# Mutating a minibinder against a transcriptional regulator

The target is a transcriptional regulator, or possibly one domain of it.

Target sequence: MKVKMYGSTDSVSSAKAQRWLDNHQLIYQFVDLDKKQLTREEVAELCHLENVYVERLFIVWSTAFKKIQSDFSSNGEEQLLLLCKKHHHLLRRPLIIIDDVLFVGYNERLLEELILQD

Starting binder sequence: SDANLTEEESVSLSKRVLELLSGVTSEDYLEIVRRFFALMEEAERNGEDVTAESIEASIRELVEAVQQ

Structure prediction before any mutation:
């Protein structure tokens, strides 16, 4: 099982997600969003997952983000890369990828449902 | 009206809002977004000032409303 998590070490939700992964003995790669922005390769990996779109990944209703929606272009991967560079702090976290399934935020019930299907 | 938040205020607000929204289901998240935009449009029409505190309070109330 391949697990990758993007998060912030000072985030309560990120800490809960890490604890959940540890309690289920899942080995994961951790990317600290307070130390780096997503690379083009990481953005491309996200864009190839199912049900990935801007409104799911970002706080789209903040006043600041409302302005950038007017600047939006049509190319999804390039758009996401631009948003990740310009508006890094609006990216939702944690982002948890388990075998190509994306979870945005920490919801224990949704994570448990995935484990039970296995 | 404009976004009256500094970059520091926007970052701080975003962190607090992300924690409020973390456990919300995808369906409830979309409803909160819809209602929040409606509140912001009304505030703009009325010329009301929007602060980090009022945004956070509105989002907290919306989260509580959809979870009942």
């Amino acid at each position: 099982m391949k697990v990758k998590m993007y998060g912030s070490t000072d985030s309560v939700s990120s800490a809960k997600a890490q604890r959940w992964l540890d309690n289920h003995q899942l080995i994961y790669q951790f990317v600290d969003l307070d130390k780096k922005q997503l690379t083009r390769e990481e953005v491309a990996e996200l864009c190839h997952l199912e049900n990935v779109y801007v409104e799911r990944l970002f706080i789209v209703w903040s006043t600041a983000f409302k302005k950038i929606q007017s600047d939006f272009s049509s190319n999804g991967e390039e758009q996401l890369l631009l948003l990740c560079k310009k508006h890094h702090h609006l990216l939702r976290r944690p982002l948890i990828i388990i075998d190509d399934v994306l979870f945005v935020g920490y919801n224990e019930r949704l994570l448990e449902e995935l484990i039970l299907q296995d | 009206s404009d976004a009256n938040l500094t970059e520091e205020e926007s970052v701080s607000l975003s962190k607090r809002v992300l924690e409020l929204l973390s456990g919300v289901t995808s369906e409830d998240y979309l409803e909160i977004v819809r209602r929040f935009f409606a509140l912001m449009e009304e505030a703009e029409r009325n010329g009301e000032d929007v602060t980090a505190e009022s945004i956070e309070a509105s989002i907290r109330e919306l989260v509580e409303a959809v979870q009942q």

All structures and effects on binding described here are computed predictions, not measurements.

## 1. E19D

E19D, in the binder's first helix, is predicted to diminish binding sharply. The glutamate lies against target S11 and V12, hydrogen bonding to S11 and S13 and to the backbone of V12 and S13. With aspartate, the binder cannot be placed reliably on the target. Since the charge is unchanged, the likely problem is reach: a carboxylate on a shorter arm may fall short of these partners.

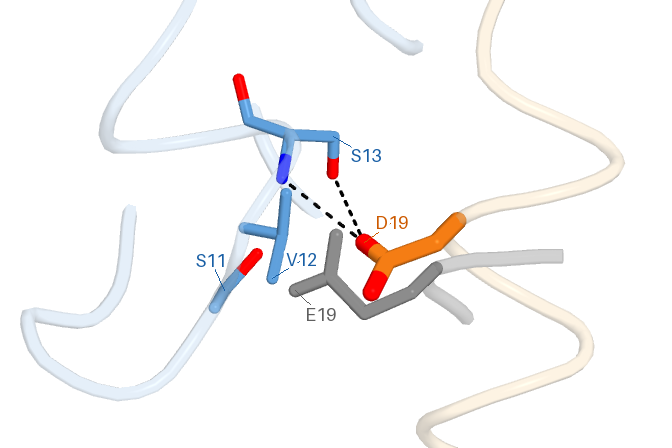
E19D beside target S11, V12 and S13, with the old side chain in gray, the new one in orange and target residues in blue. Throughout, dashed lines are the polar contacts of just the one model drawn; the text goes by what most predictions agree on, which may be fewer bonds.

## 2. A3W

Putting tryptophan in the binder's N-terminal loop, A3W, ranks far worse than the starting design. The alanine has no persistent contact with the target, and the mutant has no dependable binding mode, so the contacts do not explain this loss.

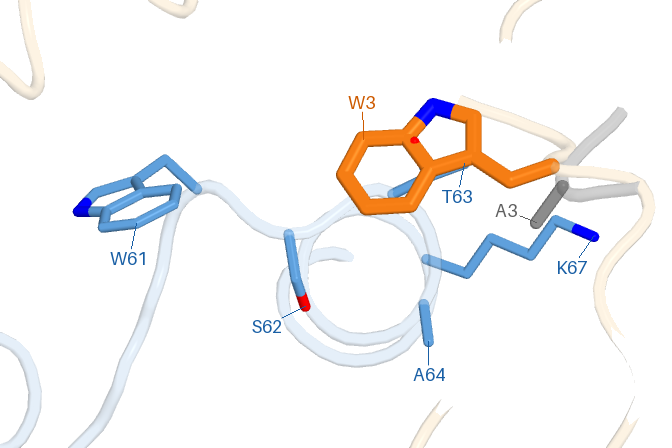
A3W overlaid on the earlier design's pose, near target W61, S62 and T63.

## 3. S22H

S22H, at the end of helix 1, is expected to reduce affinity. The serine hydrogen bonds to target S13 and to the backbone of target Y106, with which it also pairs main chain to main chain. The mutant's placement is uncertain, but an imidazole ring is probably a poor substitute for a small hydroxyl in such a close polar network.

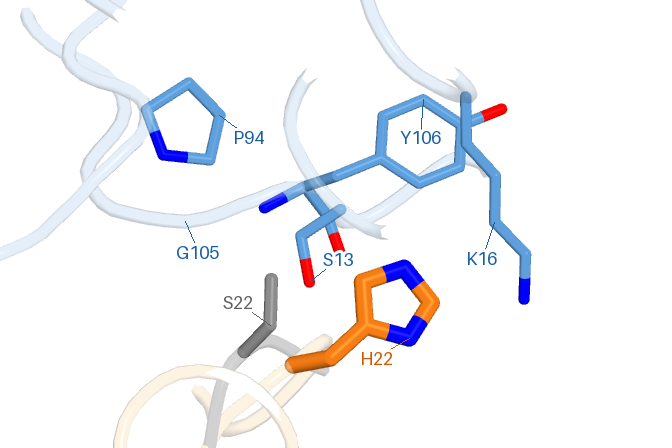
S22H with target S13, G105 and Y106 among its neighbours.

## 4. V17Y

The helix 1 mutation V17Y is predicted to destabilize the complex severely. Valine sits against target I59 and W61, a compact hydrophobic side chain on a hydrophobic surface. No convincing complex emerges with tyrosine, which suggests that its long ring and polar tip do not fit the same space.

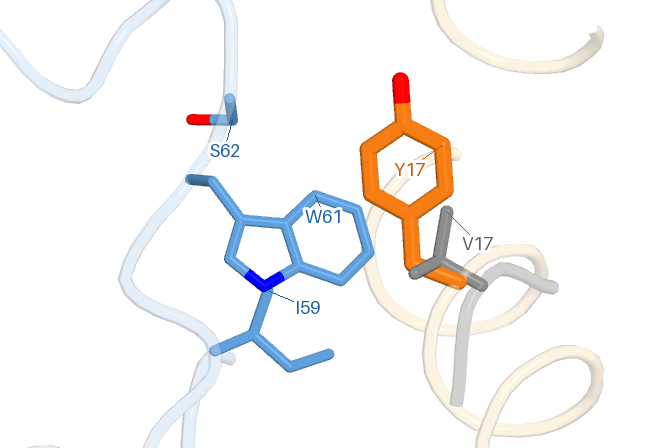
V17Y next to target I59, W61 and S62.

## 5. L21Y

One helical turn further along, L21Y ranks worse than the starting design. Leucine only grazes target R92, so there is little direct contact to lose, yet the tyrosine mutant has no well-defined position on the target. The extra bulk may keep helix 1 from settling into place.

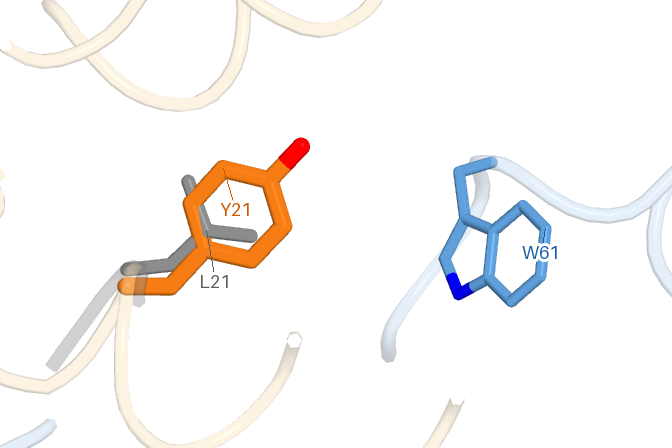
L21Y shown with target W61.

## 6. S14Y and G23M

This mutant combines S14Y in helix 1 with G23M in the following loop, and it is expected to reduce affinity greatly. Binder S14 lies just within reach of target I59, H89 and L90, while the backbone of binder G23 hydrogen bonds to target N107. The new interface is too uncertain to read. Tyrosine could crowd the surface, or the loop could need glycine's flexibility, and the two effects cannot be separated.

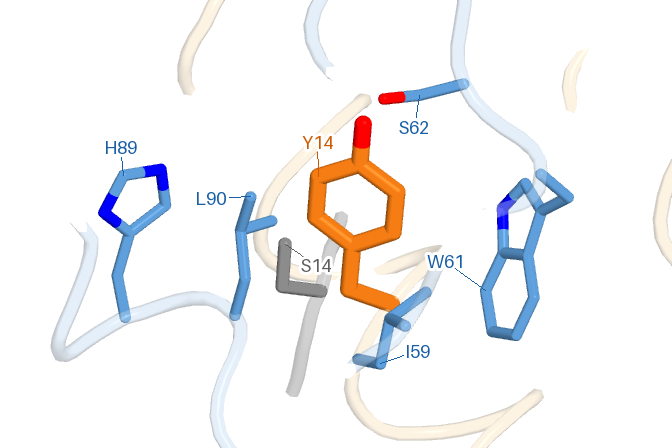
S14Y among target I59, W61, H89 and L90.

## 7. E19D and E41D

Pairing E19D with E41D in helix 2 ranks far worse than the starting design. Binder E19 normally engages target S11 through S13, whereas binder E41 only brushes target K66. With both shortened, no reliable arrangement is found. E19D was already very costly alone, so this says little about position 41.

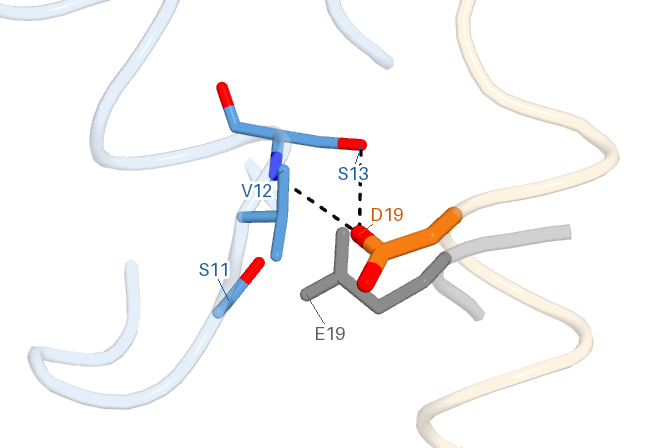
E19D from the double mutant, with target S11, V12 and S13.

## 8. S22A

Trimming the end of helix 1 with S22A is predicted to diminish binding. Alanine could in principle keep the main-chain pairing with target Y106, but it has no hydroxyl to offer target S13, and the mutant's docking is ill defined. With both a larger and a smaller residue ranking worse, the serine hydroxyl itself appears to matter.

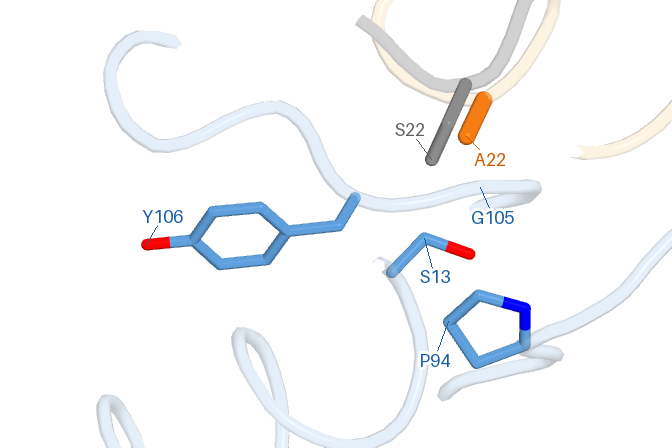
S22A near target S13, P94, G105 and Y106.

## 9. V33E

V33E puts a charge in helix 2 and is predicted to destabilize the complex strongly. Valine makes only light contact with target V60, and the glutamate mutant yields no trustworthy interface. A carboxylate may be expensive to bury beside this nonpolar residue, or it may disturb the packing of the binder's own helices.

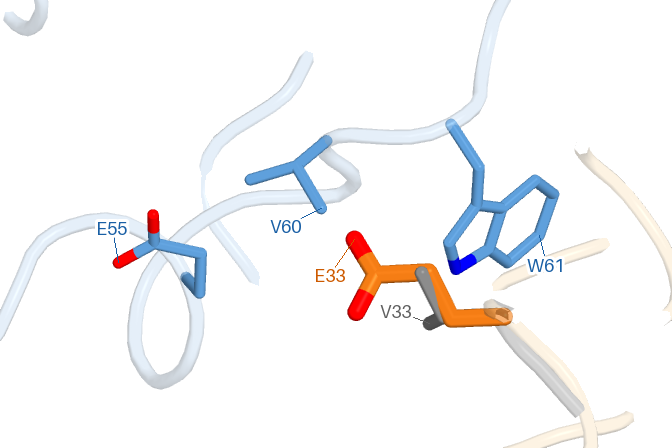
V33E superimposed on the earlier design's pose, with target E55, V60 and W61.

## 10. E19F and T25L

Together, E19F in helix 1 and T25L in the next loop are expected to reduce affinity by a wide margin. Phenylalanine cannot supply the glutamate's hydrogen bonds to target S11 through S13, while binder T25 merely skims target N107 and R109. The mutant cannot be positioned with confidence. Losing E19 is the likelier cause, though neither mutation is tested alone.

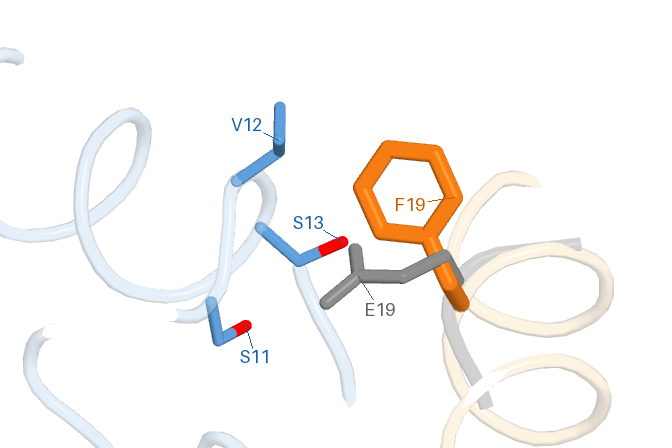
E19F laid onto the earlier design's pose, beside target S11, V12 and S13.

## 11. Y29D

Y29D, in helix 2, ranks far worse, leaving the starting sequence as the best design so far. The tyrosine rests against target R92 and hydrogen bonds to the backbone of target F58. Aspartate gives no credible bound arrangement. An acid near an arginine might look attractive, but it presumably lacks both the ring's packing surface and the length to reach that backbone.

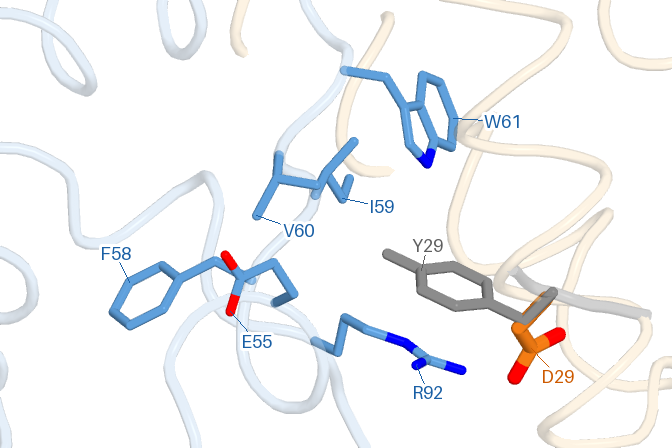
Y29D overlaid on the earlier design's pose, with target residues including E55, F58 and R92.

## 12. L21V

L21V, in helix 1, is predicted to boost binding substantially, and the mutant becomes the best design so far. Where leucine had only a glancing contact with target R92, position 21 now makes a backbone hydrogen bond to it. Valine's side chain cannot form that bond, so its contribution is probably indirect, with a shorter residue letting the main chain and the arginine approach. That reading also fits the loss with tyrosine here. V21 is carried forward.

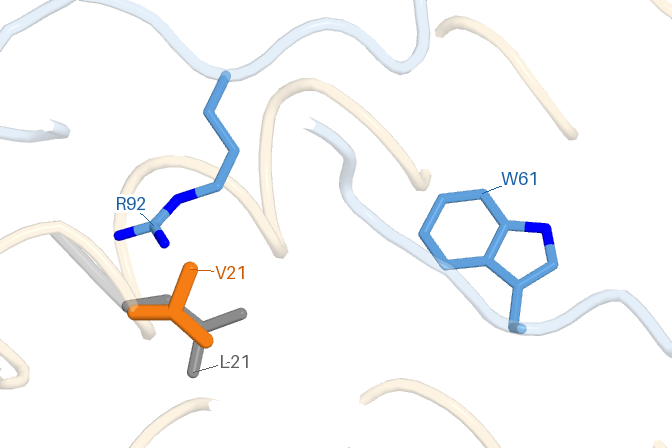
L21V with target W61 and R92.

## 13. D2E

On the L21V background, the N-terminal loop mutation D2E leaves predicted binding essentially unchanged. Aspartate lies against target S62 and hydrogen bonds to target T63 and its backbone. Glutamate keeps the backbone bond and leans on T63 instead. The exchange looks roughly even, and D2E is not kept.

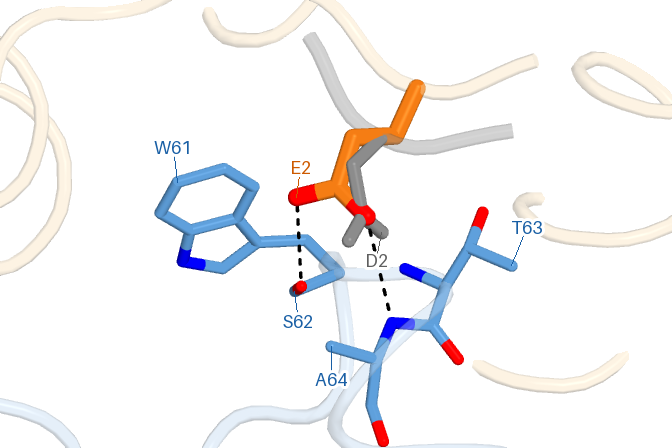
D2E alongside target W61, S62, T63 and A64.

## 14. L18A

L18A, in helix 1, ranks about the same as the best design so far. Leucine touches target I59, R92 and R93, and alanine retains only I59. Elsewhere, however, binder S10 gains packing against target W61 and binder S14 gains a hydrogen bond to it. These may offset the lost surface. The mutation is not carried forward.

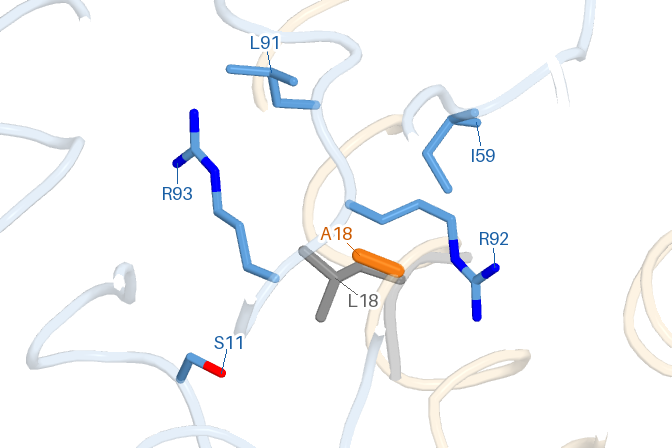
L18A near target I59, R92 and R93.

## 15. S26D

S26D, at the start of helix 2, is expected to enhance affinity, and it joins L21V in the best design so far. Serine hydrogen bonds to target R56, whereas aspartate packs against that arginine and forms a salt bridge. Giving the positive guanidinium group a charged partner is a plausible source of the gain.

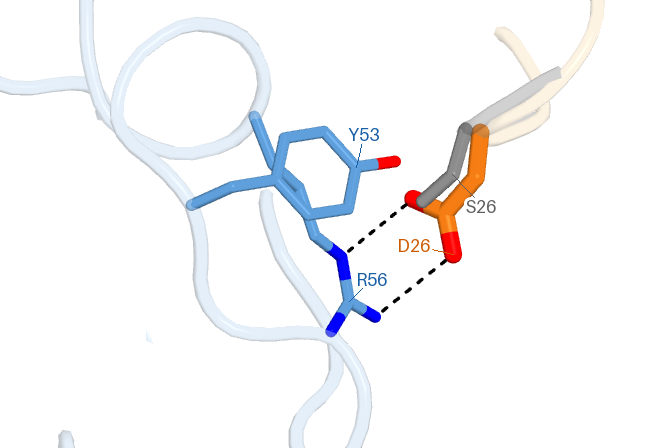
S26D with target Y53 and R56.

## 16. D2V

With D2V in the N-terminal loop, expected affinity hardly moves. In the design carrying V21 and D26, binder D2 has only a marginal contact with target T63, and valine makes no lasting contact at all. There seems to be little to lose, and the best design so far keeps its aspartate.

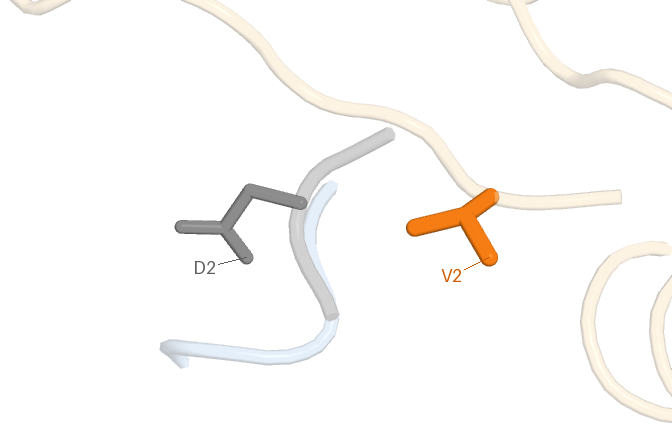
D2V with the old binder laid onto the new pose and no target residue close enough to draw.

## 17. D2Y and L18N

D2Y in the N-terminal loop and L18N in helix 1 are together predicted to stabilize the complex, and both are kept. Tyrosine packs against target S62 and T63, where aspartate scarcely reached T63. Asparagine gives up leucine's contacts with target I59 and R92, but stays against R93 and adds a hydrogen bond to its backbone. The broad ring, the new amide bond partner or both could be responsible, since neither mutation is isolated.

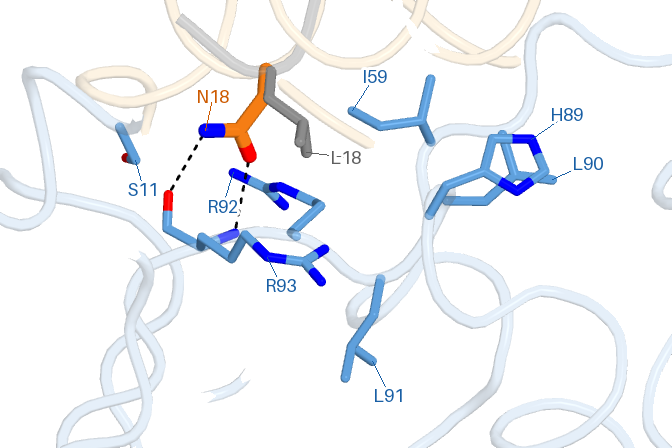
L18N among target residues including I59, R92 and R93.

## The best design and what the target wants

The best design overall carries D2Y, L18N, L21V and S26D. It ranks far better than the start, and its interface is predicted with confidence.

Final sequence: SYANLTEEESVSLSKRVNELVSGVTDEDYLEIVRRFFALMEEAERNGEDVTAESIEASIRELVEAVQQ

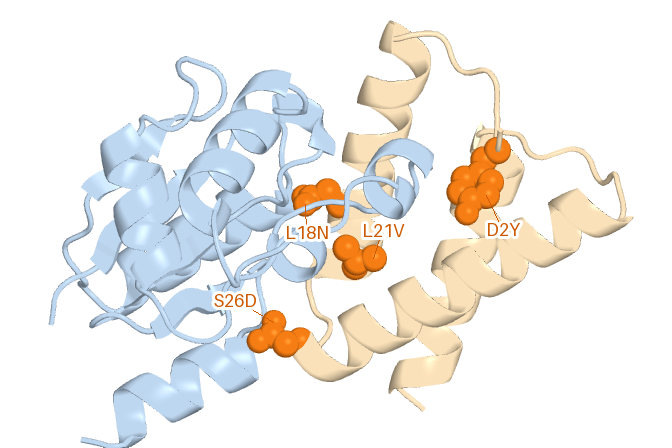
The whole final complex, with the target in pale blue, the binder in pale orange and side chains that differ from the start as orange spheres.

The predictions favor precise polar contacts toward the end of helix 1: a full-length glutamate at binder position 19 for target S11 through S13, and a serine at 22 for target S13 and Y106. Between them, compact valine at 21 gives the largest gain, although its hydrogen bond to target R92 is not evident in the final model. On helix 2 they favor aspartate at 26 opposite target R56, and tyrosine at 29 against target R92 and the F58 backbone.

The target's hydrophobic stretch of I59, V60 and W61 is covered mainly by nonpolar binder residues: L5, L13, V17, V33, F36, F37 and I55. Of these, only V17 and V33 are varied, and valine is preferred at both. Binder K15 and E41 add modelled salt bridges to target D10 and K66, respectively. Binder positions 2 and 18 are more forgiving, with tyrosine and asparagine favored as a pair.

The predictions argue against shortening E19, replacing S22, putting bulky tyrosine at 17 or 21, and placing an acid at 29 or 33. They also disfavor tryptophan at 3 and the combination of S14Y with G23M.